Side-chain replacements in a minibinder against a Limosilactobacillus head-tail connector protein

The binder covered a largely helical surface of the head-tail connector protein from Limosilactobacillus, where nonpolar side chains lay among polar and charged ones. All structures were modeled, and the effects on binding are computed estimates that no experiment has tested.

Target sequence: MKEGLEMATIDEDLASFKAALVLDYITDDDSQLIKGYITTAQSYVQNAVDPAADLTKYPQYRFAYLMLAESWYLNRDVDMEKTPYQVLSCIQQLRGFIGVKP

Starting sequence of the 91-residue binder: SKAKLRRLIDELEAAIERAEKSGGEDNIRELSDALVNLAVALVFYFPDDPEIEREMMRFLMEMQRGDVDAAFLEELREALKSIRELIAEDD

Folding the sequences together gives this model.
């Protein structure tokens, strides 16, 4: 079945990322770096909520992984250890929907 | 539901006012929570309008990226005014 919310493509995610950060002049290498952060952030959020659950039908999933990727990208030159507050809030909401209680 | 959306809009407007009066970290976090809650509700209420999700995601990423300033809060207010009108017309 193909029913449910349309999952954003990596190119749509990249476009949203670039628009939010006003990235007018980026190289192909920078674009690949950003896609890597997005893909990794998707995995991070998936595993933080439930590795087996389908998160694509919850808007909080895309909000969380794009905000996480943004944070990693903006802080890529420093040692950053904390997940941003708003990403954690989205993860907690997703856990509630899947039935994983803190 | 339309009543839940109006409550969430009211909460976000109140959070905007608090952020304007004092931009402390607690007020910014409350603003963020209110925006996420409204954004999620709007995506579910208007599932056939992908521009809603795109605009909400833009606000969320801009807020996380940097300082919440007067221009950002004004833009958010204008968006809320438009959303109230859209909800009123959906009857």
């Amino acid at each position: 079945m193909k029913e449910g919310l349309e999952m954003a493509t990596i190119d749509e995610d990249l476009a949203s990322f670039k628009a939010a950060l006003v990235l007018d002049y980026i190289t192909d290498d920078d674009s690949q770096l950003i896609k890597g952060y997005i893909t990794t952030a998707q995995s991070y959020v998936q595993n933080a909520v439930d590795p087996a659950a389908d998160l694509t039908k919850y808007p909080q999933y895309r909000f969380a992984y794009l905000m996480l990727a943004e944070s990693w990208y903006l802080n890529r030159d420093v040692d950053m250890e904390k997940t941003p507050y708003q990403v954690l809030s989205c993860i907690q909401q997703l856990r509630g929907f899947i039935g994983v209680k803190p | 539901s339309k009543a839940k959306l109006r409550r969430l809009i009211d909460e976000l407007e109140a959070a905007i006012e608090r952020a304007e009066k004092s931009g402390g970290e607690d007020n910014i976090r409350e603003l963020s929570d209110a925006l996420v809650n409204l954004a999620v509700a709007l995506v579910f209420y208007f599932p056939d309008d992908p521009e809603i999700e795109r605009e909400m995601m833009r606000f969320l990423m801009e807020m996380q990226r940097g300082d919440v300033d007067a221009a950002f809060l004004e833009e958010l207010r204008e968006a809320l005014k438009s959303i109230r009108e859209l909800i009123a017309e959906d009857d």

The binder presented its second and third helices to this surface. Every replacement was in the binder, and each mutant was made from, and compared with, the parent sequence, meaning the best design up to that point.

The first mutant combined p.Phe44Asp and p.Glu53Asp, where the old residues lay against target Pro59 and Phe63, respectively. Predicted binding was essentially unchanged, and the parent sequence was retained. Asp53 formed a salt bridge with target Arg62, perhaps offsetting weaker packing at position 44 and the loss of a hydrogen bond from binder Asn37 to target Gln93.

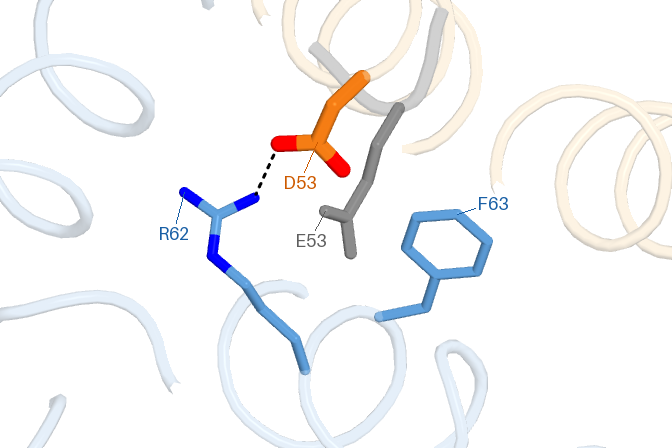
Binder p.Glu53Asp beside target Arg62 and Phe63, with the old side chain gray, the new one orange and target residues blue. Here and below, any dashes link polar atoms that lie close in one sampled model; some don't hold up in repeat predictions, and the text doesn't count them.

The next mutant carried p.Ala39Tyr, p.Glu53Gln, p.Leu60Arg and p.Glu62Ala. The first three original residues touched target Phe63, while Glu62 grazed target Ala20. The set was predicted to impair binding severely and was dropped. No reliable pose emerged, so added bulk and charge around the Phe63 ring were only possible causes.

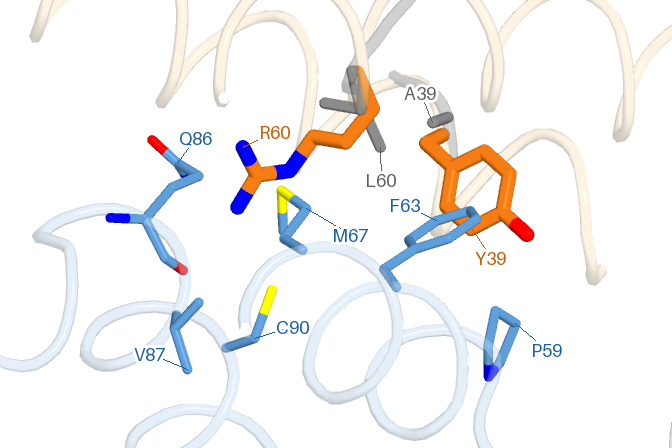
Binder p.Leu60Arg and p.Ala39Tyr, overlaid on the parent pose, near target Pro59, Phe63 and Met67.

The single replacement p.Ser32Phe altered a residue resting on target Gln86. It was predicted to improve binding and entered the parent sequence. Phe32 kept that contact and reached target Met67. The added nonpolar packing apparently outweighed lost hydrogen bonds from binder Asp33 and Asn37 to target Tyr85 and Gln93.

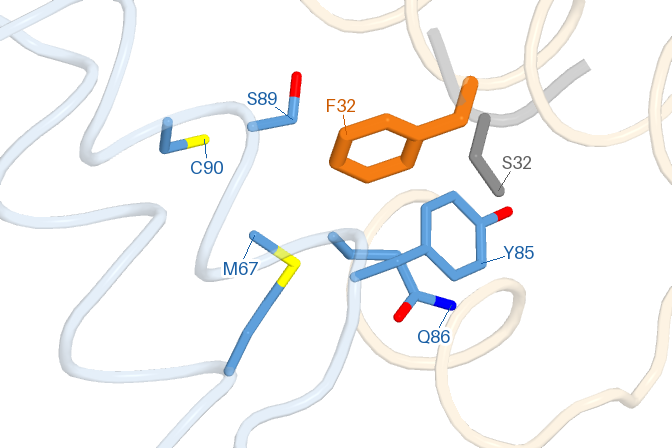
Binder p.Ser32Phe among target Met67, Tyr85, Gln86, Ser89 and Cys90.

Binder Met61, which touched target Phe17, Ala20 and Glu70, was changed by p.Met61Phe. Predicted binding was reduced, and the mutant was set aside. The ring additionally reached target Leu21, Leu66 and Met67, but binder Arg58 and Arg65 lost contacts with target Ala20. In this background, the rigid ring may have displaced its neighbors.

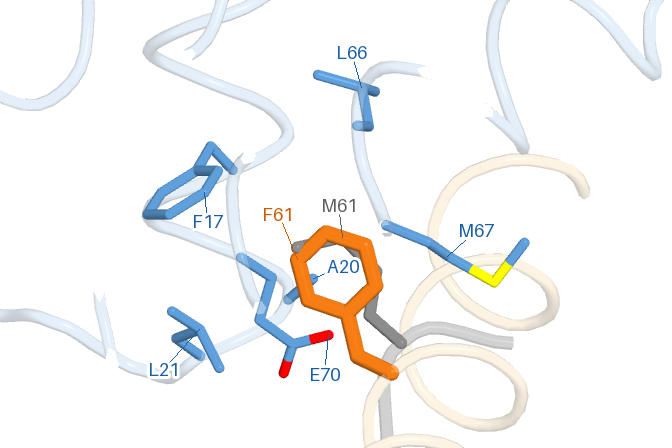
Binder p.Met61Phe with target Phe17, Ala20, Leu21, Leu66, Met67 and Glu70.

Next came p.Met57Leu with p.Gln64Leu. Met57 lay on target Phe63 and Leu66; Gln64 touched target Met67, Pro84 and Gln86 and hydrogen-bonded to Glu70 and the Met67 backbone. The pair was predicted to stabilize the complex and was carried forward. Leu57 kept the same partners, while Leu64 traded hydrogen bonds for packing against target Glu70 and Ser71. Leucine suits helices and is easily buried, which may have helped at either position.

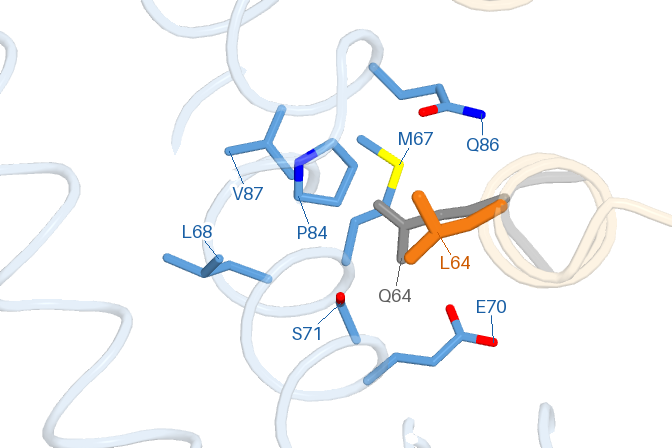
Binder p.Gln64Leu near target Met67, Glu70, Ser71, Pro84 and Gln86.

Another mutant joined p.Val36Ile, p.Val40Ala, p.Phe44Leu and p.Met61Phe. Val36 only skimmed target Gln60 and Gln93, Val40 touched target Pro59, Gln60 and Phe63, Phe44 met target Pro59, and Met61 lay as before. Predicted binding was improved, and all four joined the parent sequence. Ile36 reached target Phe63 and Cys90, Ala40 withdrew from Phe63, Leu44 stayed on Pro59, and binder Asn37 regained its hydrogen bond. Phe61 made the same contacts as when it was unfavorable alone, so either the changed surroundings accommodated it or the other replacements outweighed its cost.

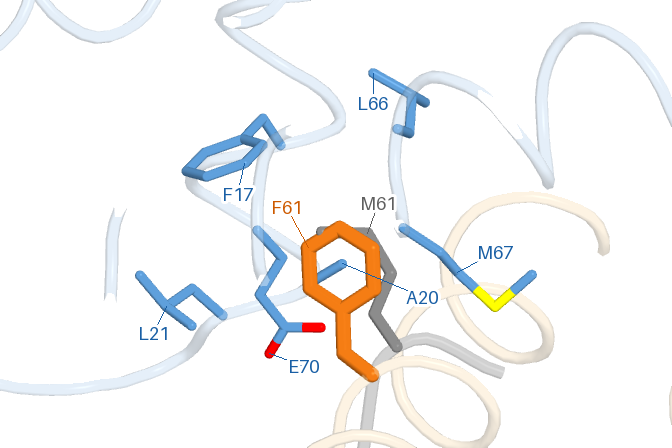
Binder p.Met61Phe, in the four-replacement mutant, with target Phe17, Ala20, Leu21, Leu66, Met67 and Glu70.

The replacements p.Leu44Tyr and p.Glu53Trp altered a contact with target Pro59 and a salt bridge with target Arg62. Predicted binding hardly moved, so the parent sequence stood. Tyr44 scarcely reached Pro59, while Trp53 hydrogen-bonded to target Ser16 and lay on Arg62, Phe63 and Leu66. This packing may have compensated for the lost charge pair.

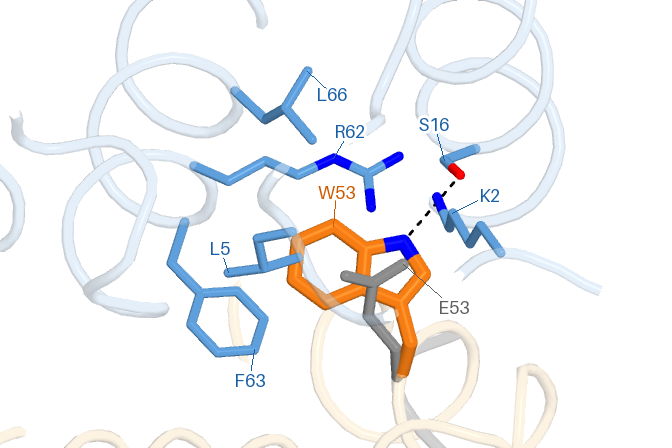
Binder p.Glu53Trp near target Ser16, Arg62, Phe63 and Leu66.

In the mutant with p.Arg58Glu and p.Leu64Phe, the old arginine had brushed target Ala20, and the leucine had touched target Met67, Glu70, Ser71, Pro84 and Gln86. The pair was predicted to destabilize the complex greatly and was discarded. Phe64 kept those partners, but binder Phe61 lost target Phe17, suggesting crowding. The charge reversal at position 58, still barely in contact, could also have contributed.

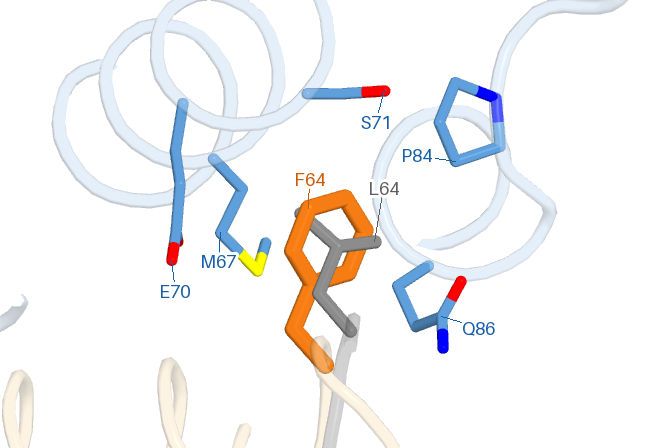
Binder p.Leu64Phe among target Met67, Glu70, Ser71, Pro84 and Gln86.

The same two positions, and the leucine on target Pro59, were changed by p.Leu44Ile, p.Arg58Lys and p.Leu64Glu. Predicted binding remained about the same, and none was kept. Ile44 held Pro59, Lys58 settled on target Ala20, and Glu64 packed against target Met67, Pro84 and Gln86, close to the like charge of Glu70. Added binder contacts with target Phe63 and Tyr85 may have balanced any repulsion.

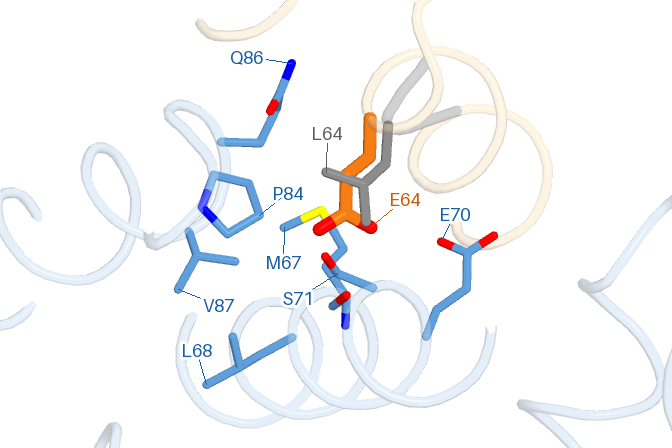
Binder p.Leu64Glu near target Met67, Glu70, Pro84 and Gln86.

The following mutant paired p.Ile28Arg, at a residue just grazing target Tyr85, with p.Leu64Trp, at the leucine between target Met67 and Pro84. Predicted binding was sharply reduced, and the mutant was rejected. Arg28 found no stable partner, Trp64 lost Met67, and binder Phe61 again left target Phe17. This recurrence suggested that aromatic rings at position 64 disturbed neighboring packing.

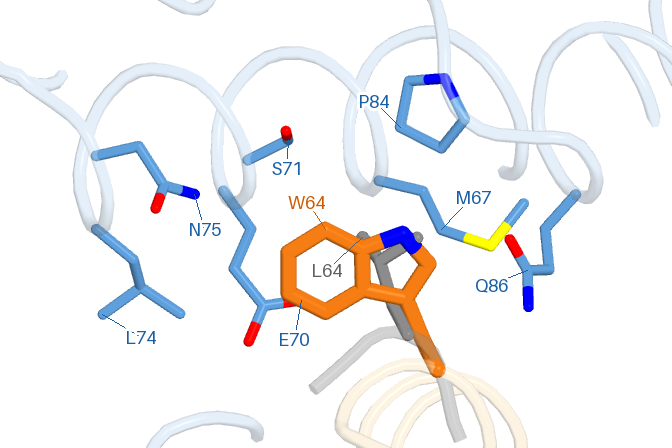
Binder p.Leu64Trp near target Met67, Glu70, Ser71, Pro84 and Gln86.

Then p.Arg29Gly, p.Ala39Tyr, p.Leu64Thr and p.Arg65Tyr were combined. Arg29 lay on target Tyr85, Ala39 on target Phe63 and Leu64 in its usual site, while Arg65 touched target Leu74 and formed a salt bridge with Glu70. The set was predicted to impair binding strongly and was not retained. Both tyrosines hydrogen-bonded to the target backbone, and Thr64 to target Gln86, but the salt bridge vanished, Gly29 barely met Tyr85, and binder Phe32 left target Met67. These losses, and the poor helix preference of glycine, probably outweighed the new bonds.

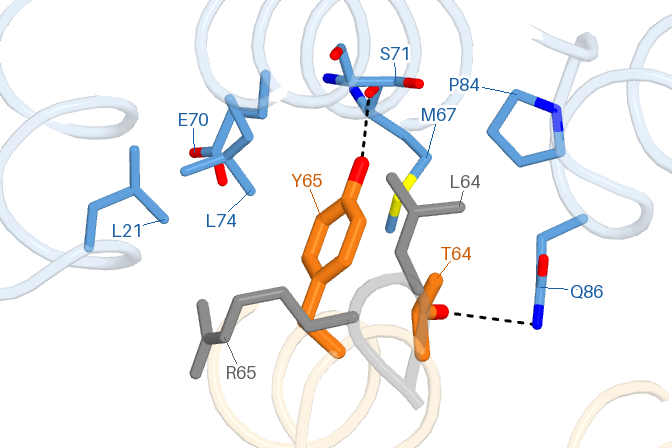
Binder p.Arg65Tyr and p.Leu64Thr near target Met67, Glu70, Ser71, Leu74 and Gln86.

The replacements p.Ala39Leu, p.Ala40Gln and p.Leu44Glu affected residues facing target Phe63, Pro59 with Gln60, and Pro59, respectively. Predicted binding fell steeply, leaving the parent sequence in place. Leu39 stayed on Phe63 and Gln40 hydrogen-bonded to Gln60, but neither Gln40 nor Glu44 held Pro59. Since aspartate had been tolerated at position 44 earlier, enlargement of the alanines seemed the likelier cause.

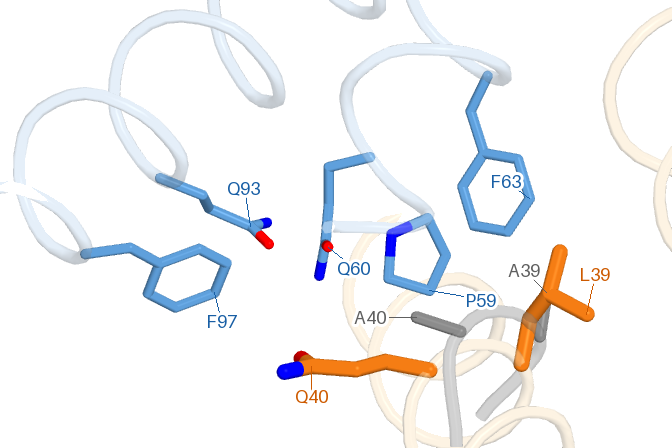
Binder p.Ala40Gln and p.Ala39Leu near target Pro59, Gln60 and Phe63.

A further mutant carried p.Arg29Asn, p.Arg54Ile and p.Glu85Ala. The arginines touched target Tyr85 and Ala19, respectively, and binder Glu85 had no lasting target contact. The combination was predicted to improve binding and became the parent sequence. Asn29 and Ile54 kept the same partners, and Ala85 remained outside the interface. Binder Phe32 and Asp33 gained contacts with target Tyr85, including a hydrogen bond from Asp33. The shorter Asn29 may have made room, although no replacement was tested alone.

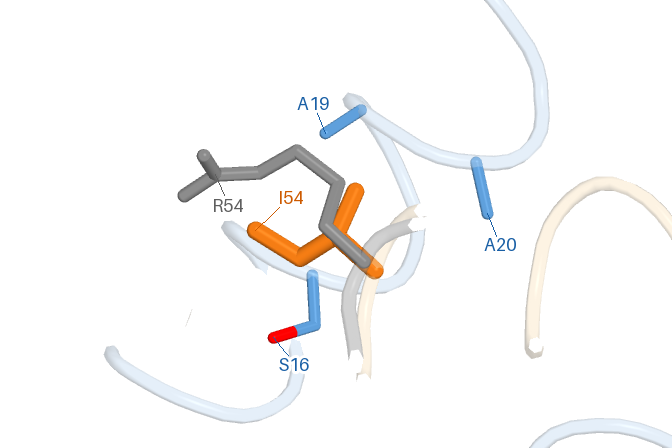
Binder p.Arg54Ile beside target Ser16, Ala19 and Ala20.

Binder Met63, only marginally touching target Gln86, was changed by p.Met63His. This was predicted to destabilize the complex and was not adopted. His63 was equally marginal, but binder Phe32 lost target Met67, Tyr85 and Ser89, suggesting that the methionine helped to position that ring.

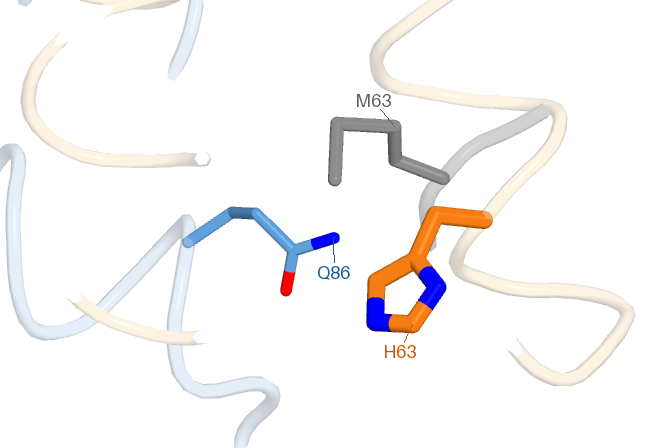
Binder p.Met63His beside target Gln86.

That methionine changed again in a mutant with p.Ala39Ile, p.Met63Glu and p.Leu64Lys; Ala39 had touched target Phe63, and Leu64 target Met67, Glu70, Pro84 and Gln86. Predicted binding was drastically reduced, and the set was abandoned. The model gave no dependable placement, so contacts could not explain the result, although position 39 had once more been enlarged.

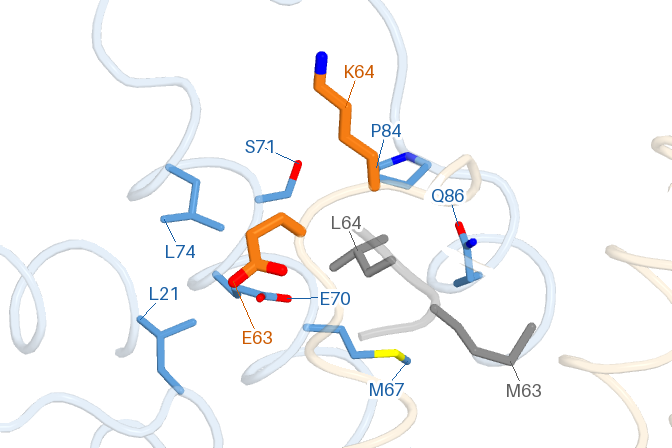
Binder p.Leu64Lys and p.Met63Glu, overlaid on the parent pose, near target Met67, Glu70, Pro84 and Gln86.

The replacement p.Ala40Tyr altered the residue against target Pro59 and Gln60. It was predicted to impair binding severely and was left out. Tyr40 kept both partners and reached target Phe97, but binder Phe32 lost target Tyr85 and binder Glu53 lost target Phe63. The ring probably wedged into a space suited to a small residue.

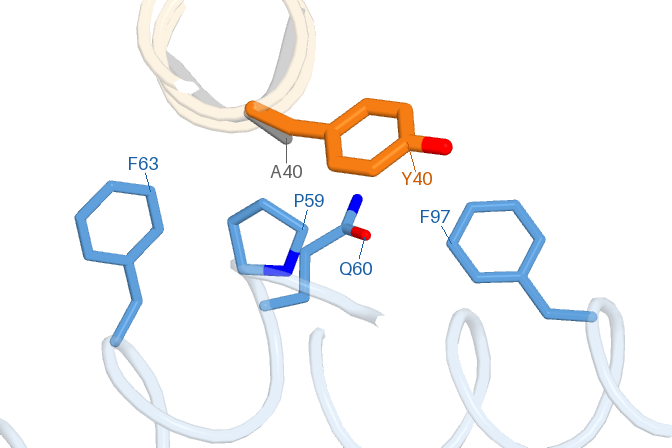
Binder p.Ala40Tyr with target Pro59, Gln60, Phe63 and Phe97.

The best design overall was the parent sequence reached with p.Arg29Asn, p.Arg54Ile and p.Glu85Ala. It also carried p.Ser32Phe, p.Val36Ile, p.Val40Ala, p.Phe44Leu, p.Met57Leu, p.Met61Phe and p.Gln64Leu. Its interface was modeled with confidence, and its predicted binding was greatly improved over the start.

Final sequence: SKAKLRRLIDELEAAIERAEKSGGEDNINELFDALINLAAALVLYFPDDPEIEIEMLRFLFEMLRGDVDAAFLEELREALKSIRALIAEDD

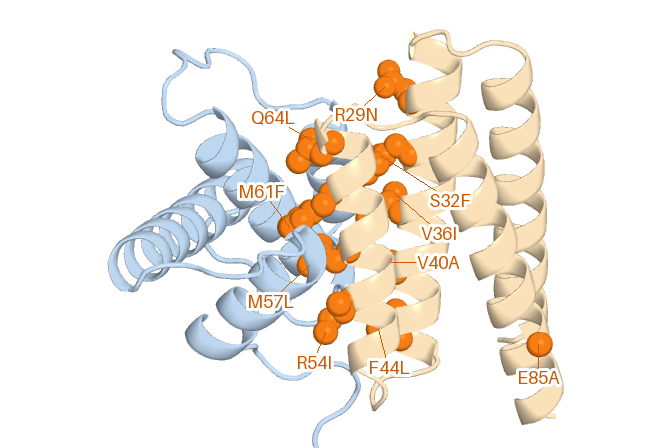
The whole final complex, with the target pale blue, the binder pale orange and side chains differing from the start as orange spheres.

The predictions favored a closely fitted nonpolar center. Target Phe63 was surrounded by binder Ile36, Ala39, Val43, Leu57 and Leu60, and target Met67 by binder Phe32, Leu60, Phe61 and Leu64. The aromatic ring at position 32 was the only gain shown in isolation, whereas phenylalanine at 61 appeared favorable only as part of a combination. Around this center, binder Asp33 hydrogen-bonded to target Tyr85 and Ser89, Asn37 to target Gln93, and binder Glu53 and Arg65 formed salt bridges with target Arg62 and Glu70.

The predictions also favored small residues at binder positions 39 and 40, methionine at 63 and a medium-sized side chain such as leucine at 64, while 44 and 53 tolerated varied chemistry. They argued against tyrosine at 40 and, from combined mutants only, against enlarging 39 or placing an aromatic ring at 64. Added contacts were a poor guide to predicted binding when neighboring residues lost theirs.